# Nanobody substitutions against a Lactobacillaceae HAD-IA family hydrolase

A leucine at the very end of the target chain was the most distinctive residue of this site, contacted by both CDR2 and CDR3 of the starting nanobody. The target was a HAD-IA family hydrolase from Lactobacillaceae, and the site spanned its last helix, an earlier helix, and nearby strands and loops. All structures and binding effects described here were predicted by computation, and none was measured.

Target sequence: ATSYYQFEGAQALLRDLKSAGIRLMVGTNGVKKTQLSRLAGSKLDQYFIDCFISEDVGYAKPDERFFAPIKHKYADMSFQNTVMVGDRLQSDILGANQAGLKSIWYNPQQIAVDAPIKPTAVAHSYDQLRELML

Starting binder sequence: QVQLQESGGGLVQAGGSLRLSCAASGRTSILTKMGWFRQAPGKEREFVAAVLVRIGVTYNADSVKGRFTISRDNAKNTVSLQMNSLKPEDTAVYYCAARSKFDRDFNFYPYWGQGTQVTVSS

Folding the sequences together gives this model.
Amino acid sequence: ATSYYQFEGAQALLRDLKSAGIRLMVGTNGVKKTQLSRLAGSKLDQYFIDCFISEDVGYAKPDERFFAPIKHKYADMSFQNTVMVGDRLQSDILGANQAGLKSIWYNPQQIAVDAPIKPTAVAHSYDQLRELML
Amino acid sequence: QVQLQESGGGLVQAGGSLRLSCAASGRTSILTKMGWFRQAPGKEREFVAAVLVRIGVTYNADSVKGRFTISRDNAKNTVSLQMNSLKPEDTAVYYCAARSKFDRDFNFYPYWGQGTQVTVSS
């Protein structure tokens, strides 16, 4: 899939989420230098108030300790007010669930899985994400 | 095409608790957000709390944070507001409100109940 098309749809959604007063943060696995370069090059960095990368944190998703510095910095985070959106069931969704957060599995290819990992909700498109979050 | 009915209002002494309920009926499958507003005499209507219907994420106004809890029962299309540690300044008419997936303004609520009076005596 081309990143340009996904990039355009993501920008519109992120803009609407920010305008609705939702705090947006990035939580990603990877090397800090590479991830910061991707974020800046994508023009999406303007929508996020913070970025947490596994190299800096010292733990990678799905390890729940990946989320510990986020919860420390944003002490009002709770199961009731926070949701992790991710496309990797075994990483993003499992990690968020174990960290006591709600989760949305972004699954645009509608992949069927035989795993016991249960997201709070599933979205197959940016329109469905919009319906869940706005 | 969506009707909202509040219940549970009344008179309560300061420091007490009250639970409001809002039942939604009609074409409720289109709703994405439900919440509570309040209006004291001579004041503008103000936001109290809301919940995103499908994922259960909640929002509270700062003035009620820690004291009021919004919750939802999906099976009954009901949203409740648990109000603890009530103060005389919480006295107002409380309105249930909702918005749908068709509404483009994210702070616009086209559906409103008729309101229920909450009076907190000192």

Each round made one substitution in the running best, which at first was the starting binder.

Round 1. Val57Gly changed a CDR2 valine that rested against target Asn81, Val83 and Lys102. The substitution was predicted to compromise affinity and was dropped. The variant could not be placed reliably on the target, so its contacts were unknown. Removing the side chain probably cost nonpolar contact with the target's strands and may have loosened the loop.

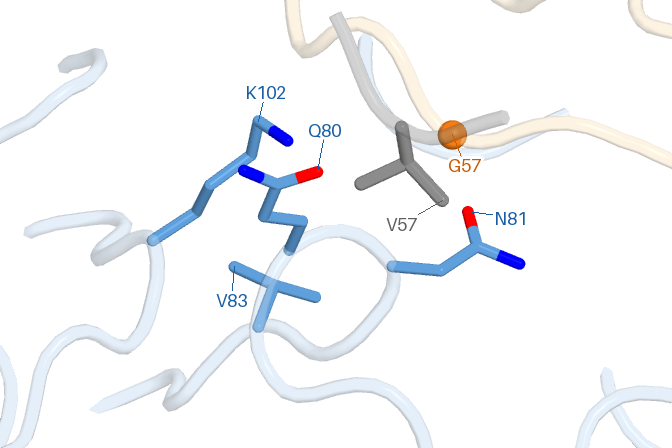
Val57Gly is shown with target Gln80, Asn81, Val83 and Lys102, with the old side chain in gray, the new residue in orange and the target residues in blue. Dashes in these pictures mark polar contacts in a single prediction; the description keeps to bonds found in a majority of the models.

Round 2. Leu52Tyr replaced a CDR2 leucine that lay against target Met133 and Leu134. Under this substitution, the interface was predicted to become far weaker, and leucine stayed. No dependable model of the complex emerged. A plausible reading was that the longer, rigid tyrosine, with its polar hydroxyl, did not fit beside those two hydrophobic residues.

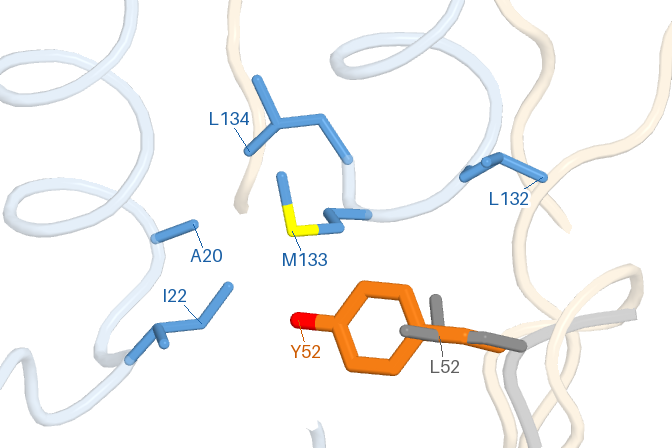
Leu52Tyr is shown with target Ala20, Ile22, Leu132, Met133 and Leu134.

Round 3. Phe106Ile altered a CDR3 phenylalanine that touched target Asp16, Ala20 and Leu134. With isoleucine introduced, binding was predicted to improve, and the variant became the running best. Ile106 kept all three partners and added target Ser19. The smaller aliphatic side chain may have settled against this helix more easily than the aromatic ring.

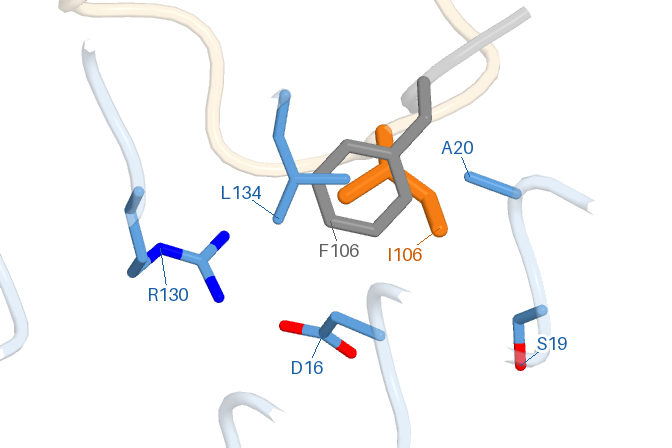
Phe106Ile is shown with target Asp16, Ser19, Ala20, Arg130 and Leu134.

Round 4. Thr32Asn exchanged a CDR1 threonine that leaned on target Glu131. Against the running best, it likely lost on predicted binding and was set aside. Asn32 only grazed target Glu131 and Leu134. Both side chains are polar, but threonine branches near the backbone and carries a methyl group, which probably made the closer fit.

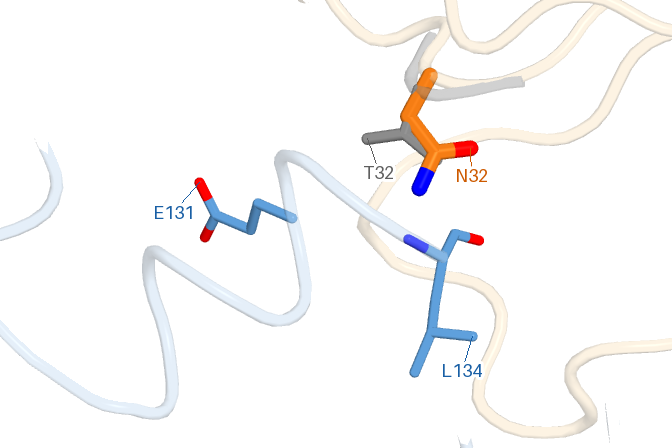
Thr32Asn is shown with target Glu131 and Leu134.

Round 5. Asn107His changed a CDR3 asparagine in marginal contact with target Ser19. In the prediction, the variant seemed to bind about as strongly as the running best, so Asn107 remained. His107 formed hydrogen bonds to both the backbone and the side chain of Ser19. Such bonds may have gained little over those the same groups could make with water.

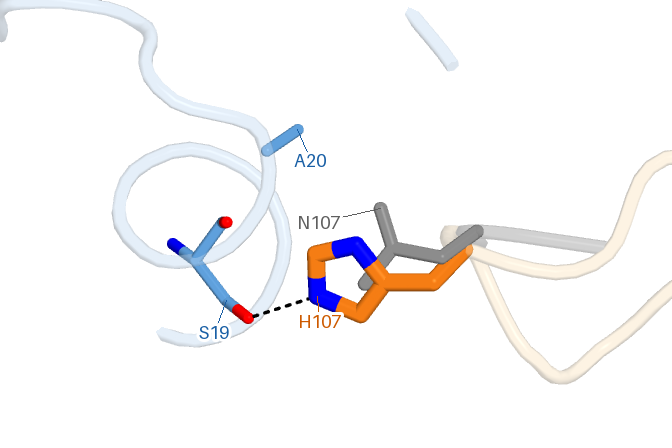
Asn107His is shown with target Ser19 and Ala20.

Round 6. Leu52Tyr was tried on the binder now carrying Ile106, where Leu52 still sat against target Met133 and Leu134. The substitution was predicted to compromise affinity severely and was discarded. Again, the bound arrangement was too uncertain to read. The same result on two backgrounds suggested that the difficulty lay with tyrosine at this position.

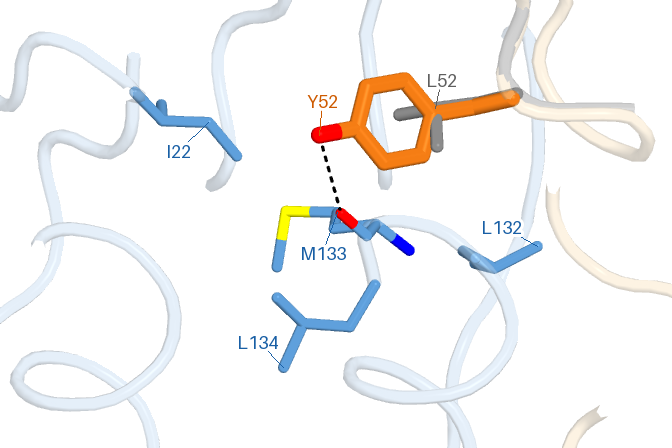
Leu52Tyr is shown with target Ile22, Leu132, Met133 and Leu134.

Round 7. Leu52Ile put an isomer in place of the same leucine, next to target Met133 and Leu134. Under this substitution, the modelled interface became weaker, and Leu52 was retained. Ile52 reached target Leu132 as well as both earlier partners, but binder Thr32 lost its packing against target Glu131, as did binder Ile55 against target Ile104. Moving the branch closer to the backbone may have shifted how CDR1 and CDR2 sat on the target.

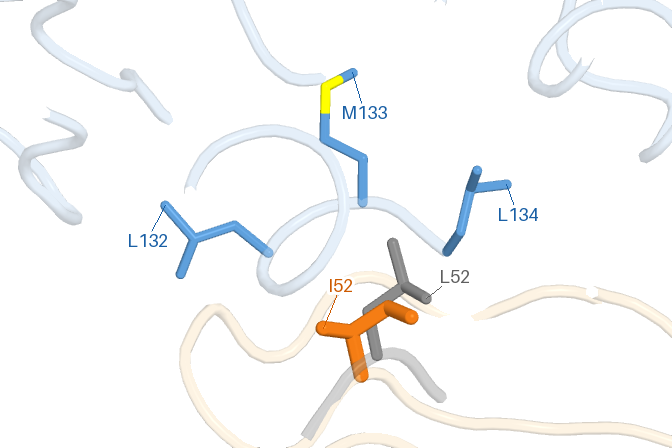
Leu52Ile is shown with target Leu132, Met133 and Leu134.

Round 8. Gly56Asp replaced a CDR2 glycine that brushed target Gln80 and Lys102. With aspartate introduced, binding was expected to stay about the same, and the running best was unchanged. Asp56 made a backbone hydrogen bond to Lys102, while binder Arg104 gained a salt bridge with target Asp127 and contact with target Arg130. Binder Val57 lost its packing against Lys102, so gains and losses may have cancelled.

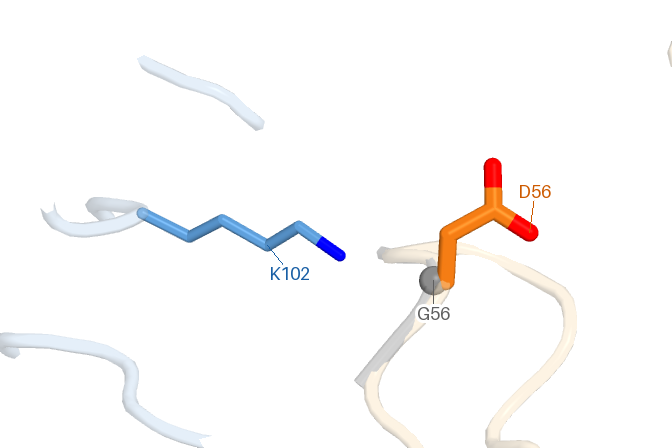
Gly56Asp is shown with target Lys102.

Round 9. Val57Ile added one carbon to the CDR2 side chain beside target Asn81, Val83 and Lys102. Against the running best, it likely won on predicted binding and was carried forward with Ile106. Ile57 kept those contacts and added target Thr82. Binder Thr58 moved its hydrogen bonding from target Gln80 to Asn81, and binder Arg104 came to rest on target Arg130. Fuller coverage of the strand was a likely reason, consistent with the loss predicted for glycine.

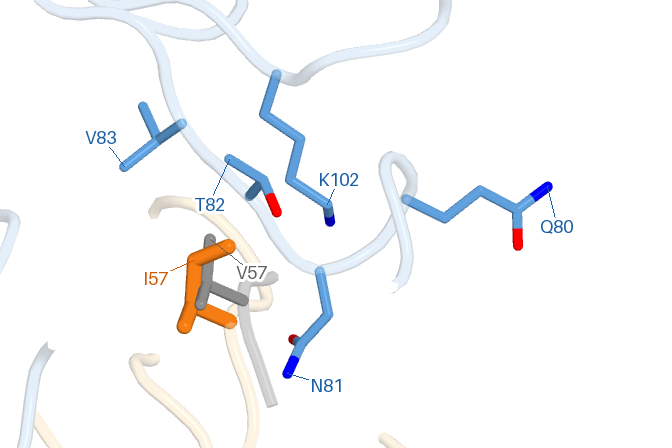
Val57Ile is shown with target Gln80, Asn81, Thr82, Val83 and Lys102.

Round 10. Arg54Gly removed a CDR2 side chain that lay along target Leu132. In the prediction, the variant seemed to bind less strongly than the running best, and it was not kept. Gly54 made only faint contact with Leu132. The salt bridge between Arg54 and target Glu131 in the starting model was already absent, so lost packing or a more flexible loop was the likelier cause.

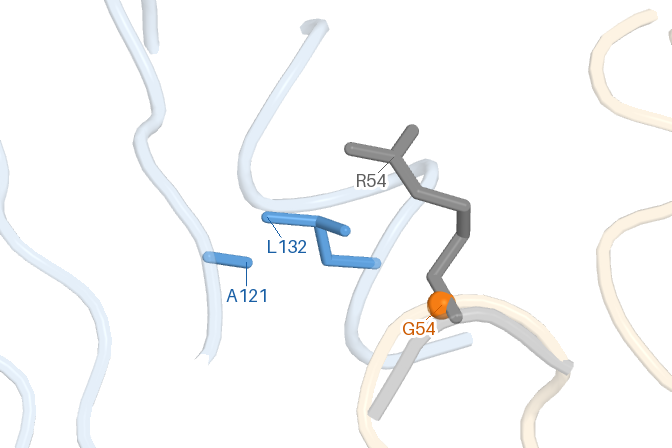
Arg54Gly is shown with target Ala121 and Leu132.

Round 11. Ile106Pro changed the CDR3 isoleucine that contacted target Asp16, Ser19, Ala20 and Leu134. The substitution was predicted to boost affinity, and Pro106 joined Ile57 in the running best. Proline kept only the Asp16 contact, but binder Lys33 now met target Leu134, and binder Asn107 hydrogen-bonded to the backbone and side chain of Ser19. Proline restricts the backbone and may have held CDR3 in a favorable shape. The Ser19 bonds alone were a doubtful explanation, since similar ones had brought no gain with His107.

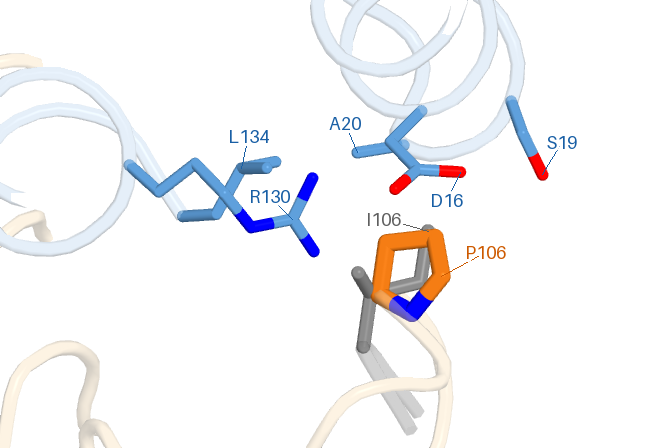
Ile106Pro is shown with target Asp16, Ser19, Ala20, Arg130 and Leu134.

Round 12. Lys33Ile replaced the CDR1 lysine now resting on target Leu134. Under this substitution, the computed interface became much weaker, and lysine stayed. Ile33 scarcely reached Leu134, so the shorter, branched side chain seemed a poor stand-in. The lost positive charge might also have mattered near the end of the target chain, although no salt bridge was seen there.

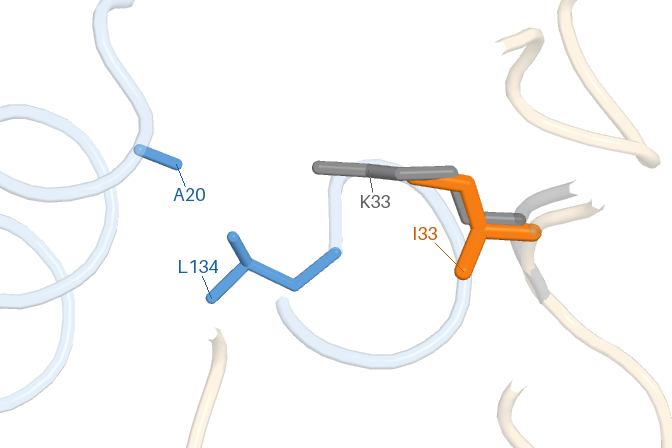
Lys33Ile is shown with target Ala20 and Leu134.

Round 13. Ile57Leu moved the branch of the CDR2 side chain covering target Asn81, Thr82, Val83 and Lys102. With leucine introduced, predicted binding stayed about the same, and Ile57 was retained. Leu57 kept the first three contacts but not the one with Lys102. This suggested that aliphatic bulk over Asn81 to Val83 counted for more than exact shape.

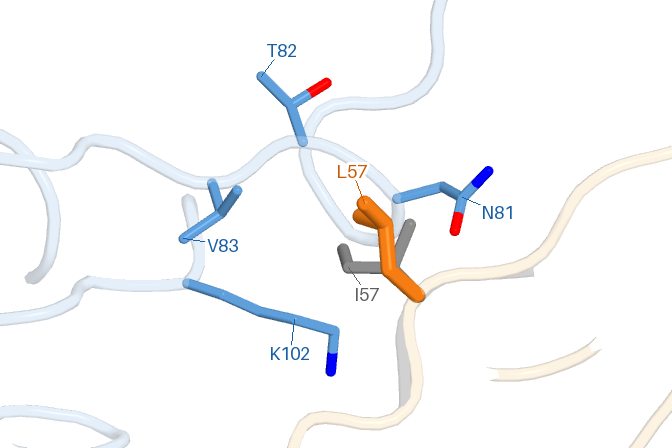
Ile57Leu is shown with target Asn81, Thr82, Val83 and Lys102.

Round 14. Lys33Trp put a large aromatic residue in place of the CDR1 lysine touching target Leu134. Against the running best, it likely lost on predicted binding by a wide margin and was dropped. Trp33 still lay against Leu134, while binder Asn107 lost its hydrogen bond to the backbone of target Ser19. That small change hardly explained so large a loss. Together with the isoleucine result, it suggested a need for lysine's charge or its slender, flexible chain.

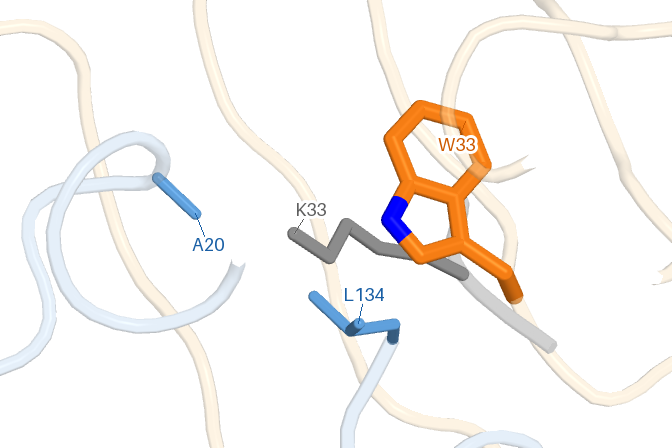
Lys33Trp is shown with target Ala20 and Leu134.

Round 15. Gly56Trp replaced the CDR2 glycine, by now in light contact with target Asn81 and Lys102. In the prediction, the variant seemed to bind about as strongly as the running best, and glycine stayed. Trp56 made a backbone hydrogen bond to Lys102, and binder Thr58 traded its backbone bond with target Asn81 for one with Gln80. With aspartate and tryptophan both tying, the side chain here probably contributed little.

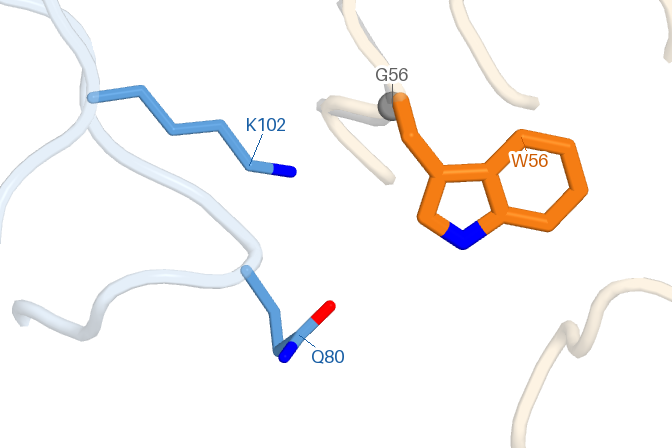
Gly56Trp is shown with target Gln80 and Lys102.

The best design overall came from round 11 and carried Val57Ile+Phe106Pro relative to the start. It was predicted to bind far better than the starting nanobody, and its interface was modelled with confidence.

Final binder sequence: QVQLQESGGGLVQAGGSLRLSCAASGRTSILTKMGWFRQAPGKEREFVAAVLVRIGITYNADSVKGRFTISRDNAKNTVSLQMNSLKPEDTAVYYCAARSKFDRDPNFYPYWGQGTQVTVSS

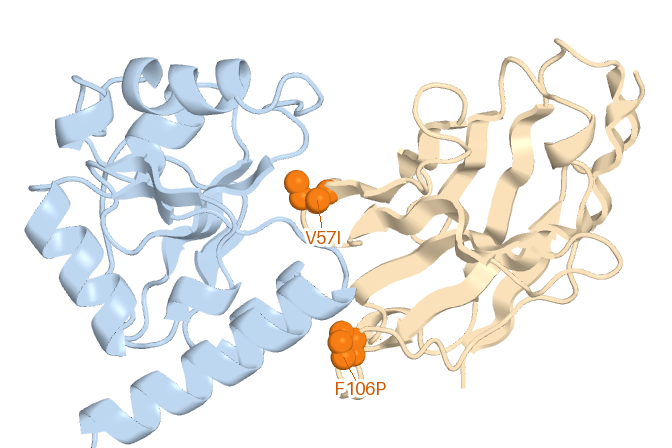
The whole final complex is shown with the target in pale blue, the binder in pale orange and the side chains that differ from the start as orange spheres.

Overall, the predictions favored a close fit around the target's last residues, Glu131 to Leu134. On the binder, that meant leucine at 52 against Met133 and Leu134, a long, flexible lysine at 33 against Leu134, a compact threonine at 32 against Glu131, and arginine at 54 along Leu132. On either side, they favored isoleucine or leucine at binder position 57, over target Asn81 to Val83, and proline at 106, beside target Asp16, ahead of isoleucine and then phenylalanine. Binder Ile55, Thr58 and Arg99 also supplied hydrogen bonds, and framework Lys65 formed a salt bridge with target Asp76, but these positions were never varied.

Binder positions 56 and 107 accepted the substitutions tried without predicted benefit, despite new hydrogen bonds. The predictions argued against glycine at 54 or 57, asparagine at 32 and isoleucine at 52, and most strongly against tyrosine at 52 and isoleucine or tryptophan at 33.